Antibody mutations against a BON domain protein

A methionine at the end of a helical stretch stood out among the many polar residues of this site on a BON domain-containing protein from Vibrio parahaemolyticus. The binder was an antibody Fv. Nothing was measured in a laboratory; the structures and outcomes were all computed predictions.

Target sequence: DSKITTIVKTRLLMDTNVSGTDIDVTTENKTVTLTGKVNSDAEHDLALSIANNTNDVNKVVDKIEVVQ

Starting design: VH: QVQLVQSGAEVKKPGASVKVSCKASGYTFTKYLINWVRQAPGQGLEWMGLIFPKDGDINYAQKLQGRVTMTTDTSTSTAYMELRSLRSDDTAVYYCARPYKADGSSYWGQGTLVTVSS VL: DIQMTQSPSSLSASVGDRVTITCKASQNILNYLGWYQQKPGKAPKRLIYSASSLDSGVPSRFSGSGSGTEFTLTISNLQPEDFATYYCQQTFDLPLTFGQGTKLEIK

Structure prediction before any mutation:
């Protein structure tokens, strides 16, 4: 689970337009929980896609708030 | 402006250690991870590992596991990479780098040459 | 570890040419691939992220394409400042890995 958290955090910061966001990533039993704030629906969708596309992830729990 | 400024060149003997610093400015240091990448003379880029300053989470290249330690000091916005038990094939330019953003420029330090010779 | 293999290792071209550099991944990396340019004595600079998206300030003569295991960087209307070494990097899984590089030289 810690490797999954590190990979998701890395992807969120490396190859995405989710710039400057404070998204917290936690993983338990291959379930990834994303918490925090993003500035648009596009950033929200991208963050979920990144987590869902990570190897060994069974489920993504969305707790992201879109702020405008 | 985002800047990453690294410590100066080092000459070491085999078996010694080196600690390279990377001082960040122009952004919130704890918001972004720091990569360390090295490049031996005439060779390609080699990823060494990364650290998240916010919580200290790390991941090292397996080749370097046991010989490398990456740390940060958030009070000075500085990342450190220490490589121990140096060998001649550790001779390289060592870079720190912050991830790119859509609004951003390339954010790499200027590089630190570490030469390991007997 | 995901192996990234670039081809060619080097090529020569003239100003105004169109060149293509390819990068193959040892496993599916979706679109988690970046392209970097490095000039002698300088740190690398990222040109392309997510396989095909240009970074800010990068000229439109640079383009990236591909997904899965095969990716290309295309430089159209080659300019004198484009003569450099180019690297791909996957960011799909740890450890992050680079291709071995492609040196682009002026003919």
């Amino acid at each position: 689970d810690s490797k999954i958290t590190t990979i998701v955090k890395t992807r969120l910061l490396m190859d995405t337009n989710v710039s400057g966001t404070d998204i917290d990533v936690t993983t338990e039993n291959k379930t990834v929980t994303l918490t925090g704030k993003v500035n648009s629906d596009a950033e929200h969708d991208l963050a979920l896609s990144i987590a869902n596309n990570t190897n060994d992830v069974n489920k993504v729990v969305d707790k992201i708030e879109v702020v405008q | 402006q985002v800047q990453l400024v690294q410590s100066g060149a080092e000459v070491k003997k085999p078996g010694a250690s080196v600690k390279v610093s990377c001082k960040a400015s122009g952004y919130t240091f704890t918001k972004y991870l720091i990569n360390w990448v090295r490049q031996a003379p005439g060779q390609g880029l080699e990823w060494m590992g990364l650290i998240f300053p916010k919580d200290g989470d790390i991941n090292y290249a397996q080749k370097l596991q046991g010989r490398v330690t990456m740390t940060t000091d958030t009070s000075t916005s500085t990342a450190y990479m220490e490589l121990r038990s140096l060998r001649s094939d550790d001779t390289a330019v060592y870079y720190c780098a912050r991830p790119y953003k859509a609004d951003g420029s390339s954010y790499w330090g200027q590089g630190t040459l570490v030469t390991v010779s007997s | 570890d995901i192996q990234m293999t670039q081809s060619p290792s080097s090529l020569s071209a003239s100003v105004g040419d169109r060149v293509t550099i390819t990068c193959k991944a040892s496993q599916n990396i979706l679109n988690y691939l970046g392209w970097y340019q490095q000039k002698p004595g300088k740190a690398p600079k990222r040109l392309i992220y997510s396989a095909s998206s240009l970074d800010s300030g990068v000229p439109s003569r640079f383009s990236g394409s591909g997904s899965g295991t095969e990716f290309t960087l295309t430089i159209s209307n080659l300019q004198p400042e484009d003569f450099a070494t180019y690297y791909c990097q996957q960011t799909f899984d740890l450890p992050l890995t680079f291709g071995q590089g492609t040196k682009l030289e002026i003919k």

HC and LC mark the antibody's heavy and light chains, each numbered sequentially; unmarked residues belong to the target. Each round was compared with the baseline, the best design up to that point.

Round 1. LC tyrosine 32, in CDR-L1, packed against Arg11 and was mutated to arginine. The modelled interaction got much weaker. No reliable binding arrangement emerged, probably because the mutation set one positive charge against another.

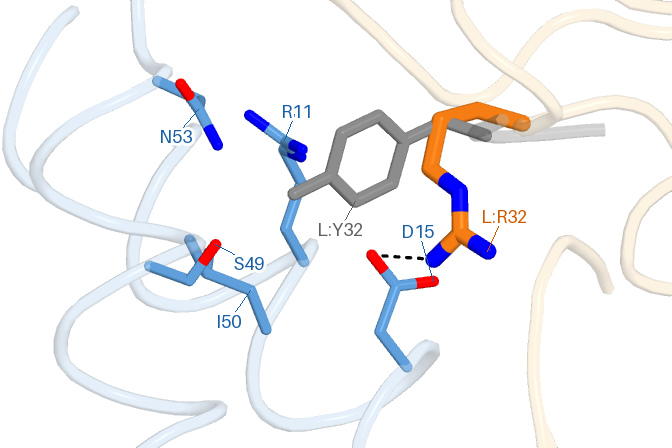
LC tyrosine 32 to arginine near Arg11, Asp15 and Asn53, with the old side chain gray, the new one orange and target residues blue. In every panel, a dashed line is a polar contact in that particular model; the discussion ignores those that don't recur across predictions.

Round 2. LC leucine 96 to tyrosine changed a CDR-L3 residue that rested on Thr10. This was predicted to weaken binding. The tyrosine only grazed Ile7 and Thr10, and the antibody shifted, gaining some contacts but losing the salt bridge from HC Lys54 to Asp24. The ring was probably too bulky.

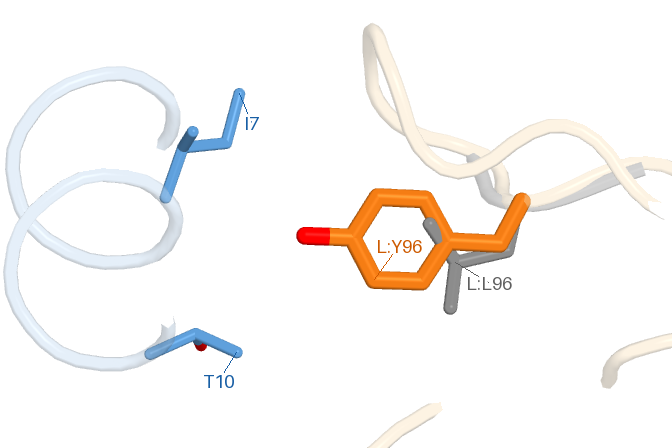
LC leucine 96 to tyrosine near Ile7 and Thr10, with the old binder laid onto the new pose.

Round 3. LC leucine 94, which lay against Thr6 and Ile7 from CDR-L3, became glutamate. Predicted binding weakened sharply, and the model could not place the antibody with confidence. A charge was presumably a poor substitute for nonpolar packing on Ile7.

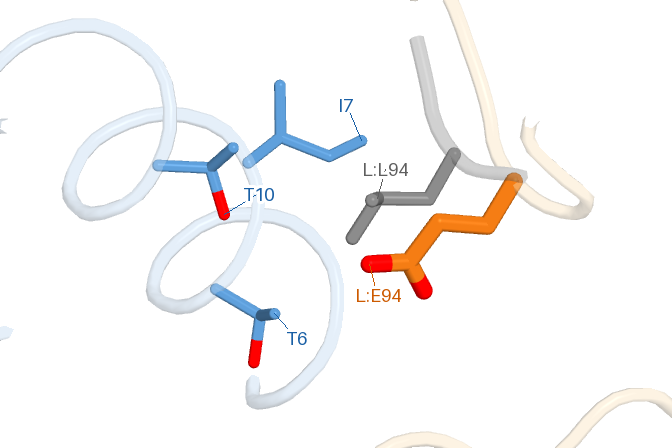
LC leucine 94 to glutamate near Thr6, Ile7 and Thr10.

Round 4. HC leucine 33 to arginine replaced a CDR-H1 side chain that covered Thr10 and Leu13. The modelled interaction became far weaker. No dependable complex formed, suggesting that this uncharged patch could not accommodate a long, charged residue.

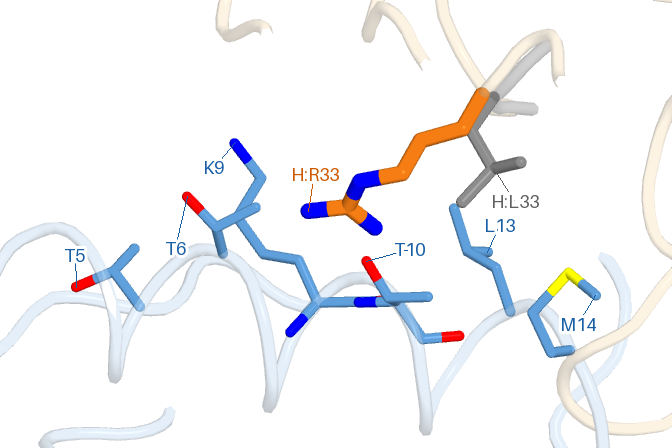
HC leucine 33 to arginine near Thr10, Leu13 and Met14, with the variant laid onto the earlier pose.

Round 5. HC aspartate 55, in CDR-H2, formed a salt bridge with Lys9 and was changed to lysine. The mutation was predicted to weaken binding greatly. The antibody's placement became uncertain, most likely because attraction to Lys9 had turned into repulsion.

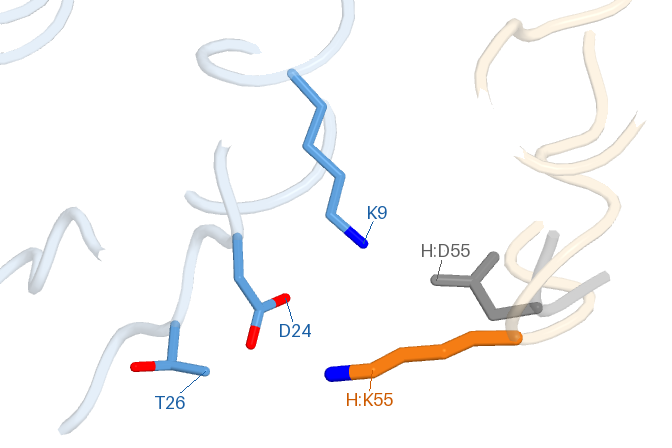
HC aspartate 55 to lysine near Lys9 and Asp24.

Round 6. LC tyrosine 49 to phenylalanine altered a framework residue that just brushed Asn17. The modelled interaction got stronger, and this became the baseline. The phenylalanine packed on Thr16 and Asn17, and HC Tyr32 gained contact with Leu13. Removing the hydroxyl may have let the ring settle closer to the target's loop.

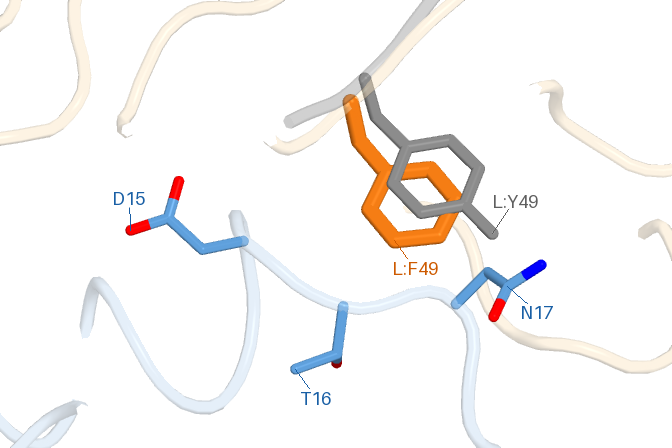
LC tyrosine 49 to phenylalanine near Thr16 and Asn17.

Round 7. HC tyrosine 32, the CDR-H1 residue now lying on Leu13, was mutated to aspartate. This was predicted to strengthen binding and was carried forward. The aspartate hardly reached Leu13, and other contacts with Gly20 and Arg11 disappeared, so the contacts did not explain the gain.

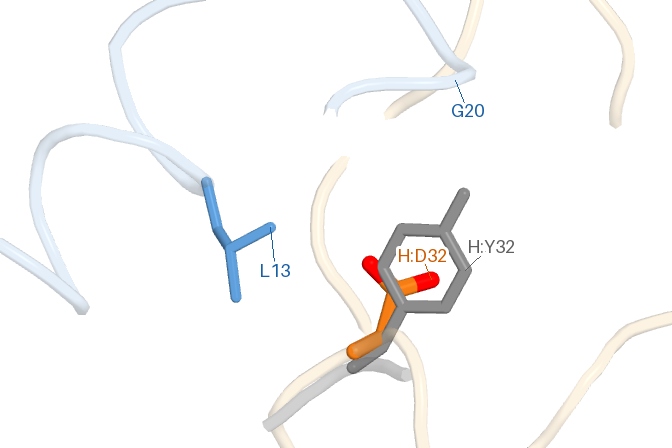
HC tyrosine 32 to aspartate near Leu13 and Gly20.

Round 8. LC leucine 94 to tyrosine revisited the position over Thr6 and Ile7. Predicted binding weakened. The tyrosine kept that packing and added hydrogen bonds to Thr10 and the Thr6 backbone, but HC Asp57 lost its hydrogen bond to Thr6, and LC Tyr32 let go of Asn53. The larger ring may have disturbed its neighbors.

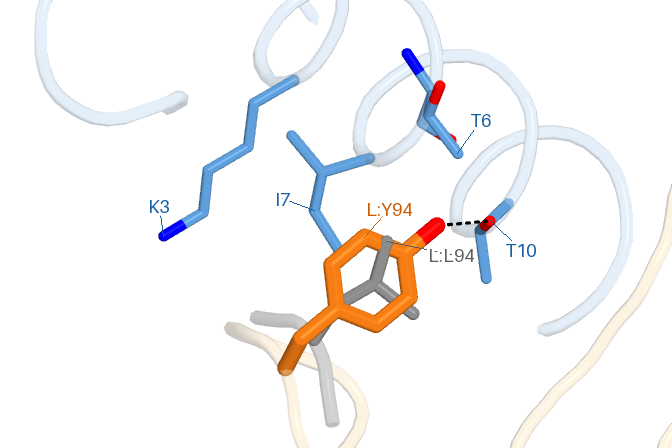
LC leucine 94 to tyrosine near Thr6, Ile7 and Thr10.

Round 9. HC aspartate 55, the partner of Lys9, was next changed to tyrosine. The modelled interaction got far weaker. The ring packed on Lys9 and hydrogen-bonded to Asp24, which apparently could not make up for the missing salt bridge. Hydrogen bonds elsewhere to Thr6 and Asn53 also broke.

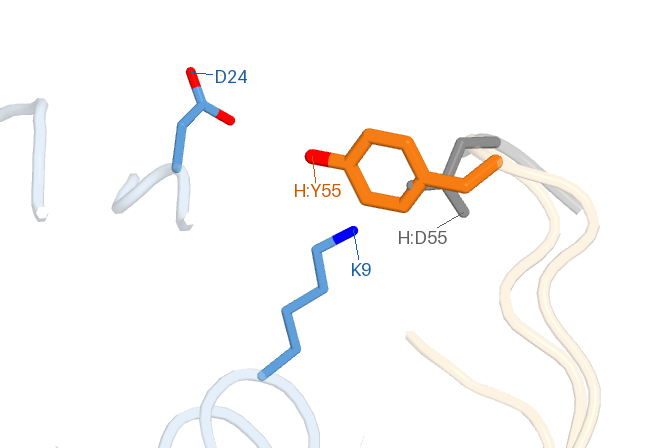
HC aspartate 55 to tyrosine near Lys9 and Asp24.

Round 10. HC phenylalanine 52 to tyrosine added a hydroxyl to the CDR-H2 ring that spanned Lys9, Thr10 and Leu13. It was predicted to weaken binding. The packing survived and hydrogen bonds formed to Thr10 and the Thr6 backbone, but the same contacts were lost as in round 8. Fitting the hydroxyl in may have cost more than its bonds returned.

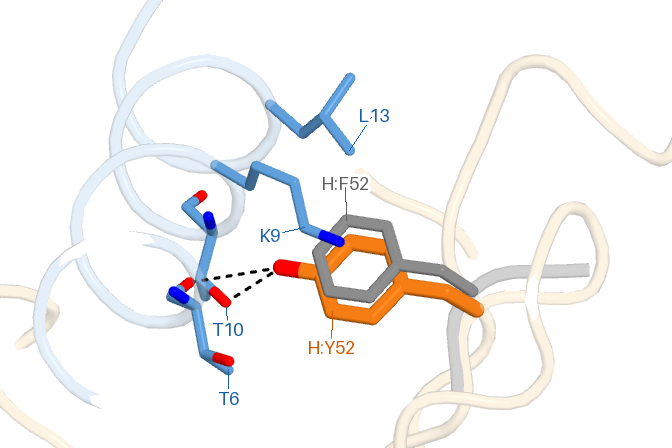
HC phenylalanine 52 to tyrosine near Thr6, Lys9, Thr10 and Leu13.

Round 11. HC aspartate 55, still paired with Lys9 in the baseline, became phenylalanine. The modelled interaction weakened. The ring lay against Lys9 with no charge to offer. All three replacements here thus pointed to the value of the salt bridge, though the contacts did not show why phenylalanine cost less than tyrosine.

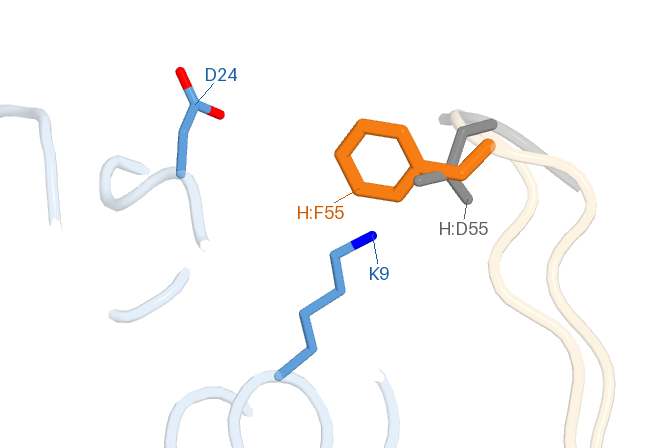
HC aspartate 55 to phenylalanine near Lys9 and Asp24.

Round 12. LC leucine 30 to serine shortened a CDR-L1 side chain that leaned on Asn53. Predicted binding got weaker. The serine made no lasting contact, and LC Tyr32 lost interactions with Ile50 and Asn53. The leucine's reach probably helped support this side of the interface.

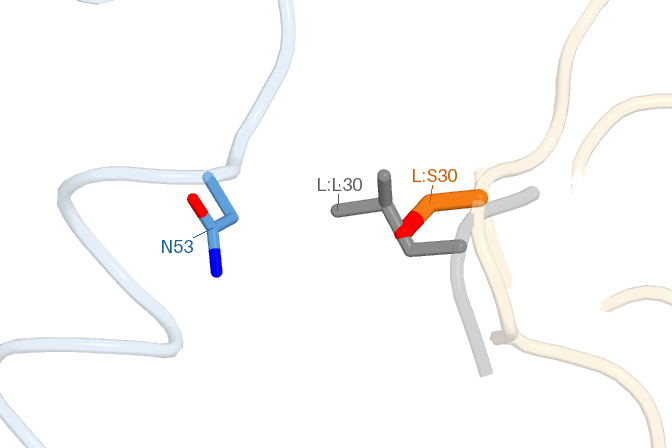
LC leucine 30 to serine near Asn53.

Round 13. HC leucine 33, by now touching Thr10, Leu13 and Met14, was mutated to tyrosine. This was predicted to weaken binding severely. The ring still met Thr10 and Leu13, but the antibody moved, pulling HC Leu50 and HC Phe52 off Thr10 and HC Pro99 off Met14. The space seemed too tight for a ring.

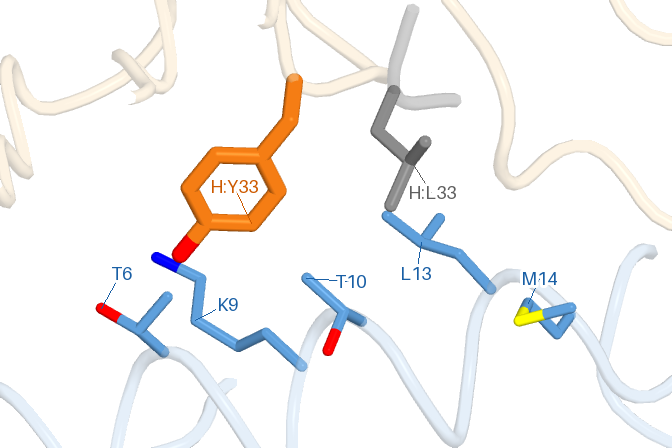
HC leucine 33 to tyrosine near Thr10, Leu13 and Met14.

Round 14. LC tyrosine 32 to asparagine replaced a ring that packed on Arg11, Asp15, Ile50 and Asn53 and hydrogen-bonded to the last of these. The modelled interaction got much stronger, giving a new baseline. The asparagine scarcely touched Arg11, while LC Arg46 gained a hydrogen bond to Thr16 and contacts elsewhere with Asp15 and Asn55 were lost. The contacts offered no clear explanation, but a small, neutral residue may have relieved crowding without the repulsion suspected in round 1.

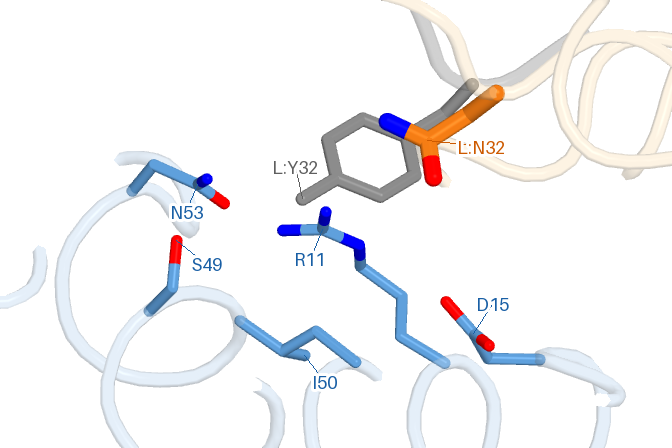
LC tyrosine 32 to asparagine near Arg11, Asp15, Ile50 and Asn53.

Round 15. HC proline 99, in CDR-H3, sat against Leu13 and Met14 and was changed to glutamate. Predicted binding weakened greatly. The glutamate touched only Met14, and the hydrogen bond from LC Arg46 to Thr16 vanished. A flexible, charged residue probably suited this greasy pair less well than the rigid proline.

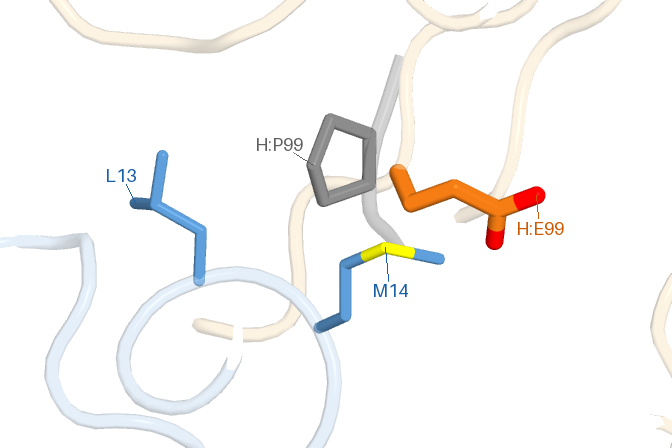
HC proline 99 to glutamate near Leu13 and Met14.

Round 16. HC leucine 33 to arginine was tried again on the current baseline, where the leucine packed on Thr10 and Leu13. The modelled interaction got much weaker. As in round 4, no trustworthy arrangement was found, so the intervening mutations had apparently made no room for bulk or charge here.

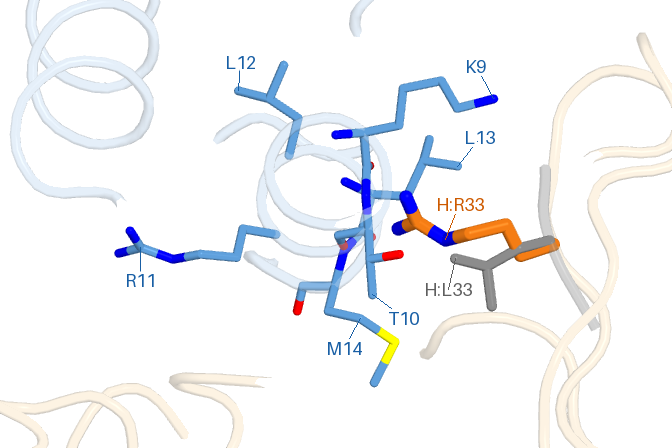
HC leucine 33 to arginine near Thr10, Leu13 and Met14, with the variant laid onto the earlier pose.

The best design came from round 14 and carried LC tyrosine 49 to phenylalanine, HC tyrosine 32 to aspartate and LC tyrosine 32 to asparagine. Its interface was modelled with confidence, and its predicted binding was far stronger than that of the starting design.

Final design: VH: QVQLVQSGAEVKKPGASVKVSCKASGYTFTKDLINWVRQAPGQGLEWMGLIFPKDGDINYAQKLQGRVTMTTDTSTSTAYMELRSLRSDDTAVYYCARPYKADGSSYWGQGTLVTVSS VL: DIQMTQSPSSLSASVGDRVTITCKASQNILNNLGWYQQKPGKAPKRLIFSASSLDSGVPSRFSGSGSGTEFTLTISNLQPEDFATYYCQQTFDLPLTFGQGTKLEIK

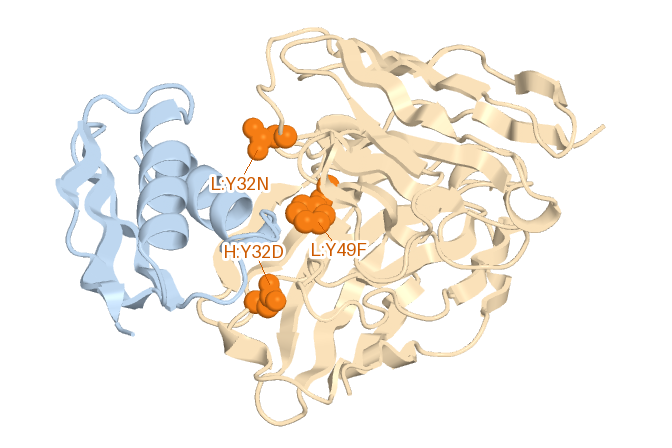
The final complex, with the target pale blue, the binder pale orange and the side chains that differ from the start as orange spheres.

The predictions favored a close-fitting nonpolar core over Thr6, Ile7, Thr10, Leu13 and Met14, supplied by HC Leu33, HC Phe52, HC Pro99, LC Leu94 and LC Leu96. Beside it, they favored a negative charge at HC 55 facing Lys9; the salt bridges from HC Asp57 to Lys9 and HC Lys54 to Asp24 were retained but never tested by mutation. Around the core, they preferred LC Leu30 against Asn53, phenylalanine at LC 49 against Thr16, and smaller polar residues at position 32, aspartate in HC and asparagine in LC.

The predictions argued against adding charge or bulk to the core, and against new positive charges facing Lys9 or Arg11. Tyrosine fared worse everywhere it was introduced, even where it formed new hydrogen bonds, so fit appeared to matter more to this target than extra contacts.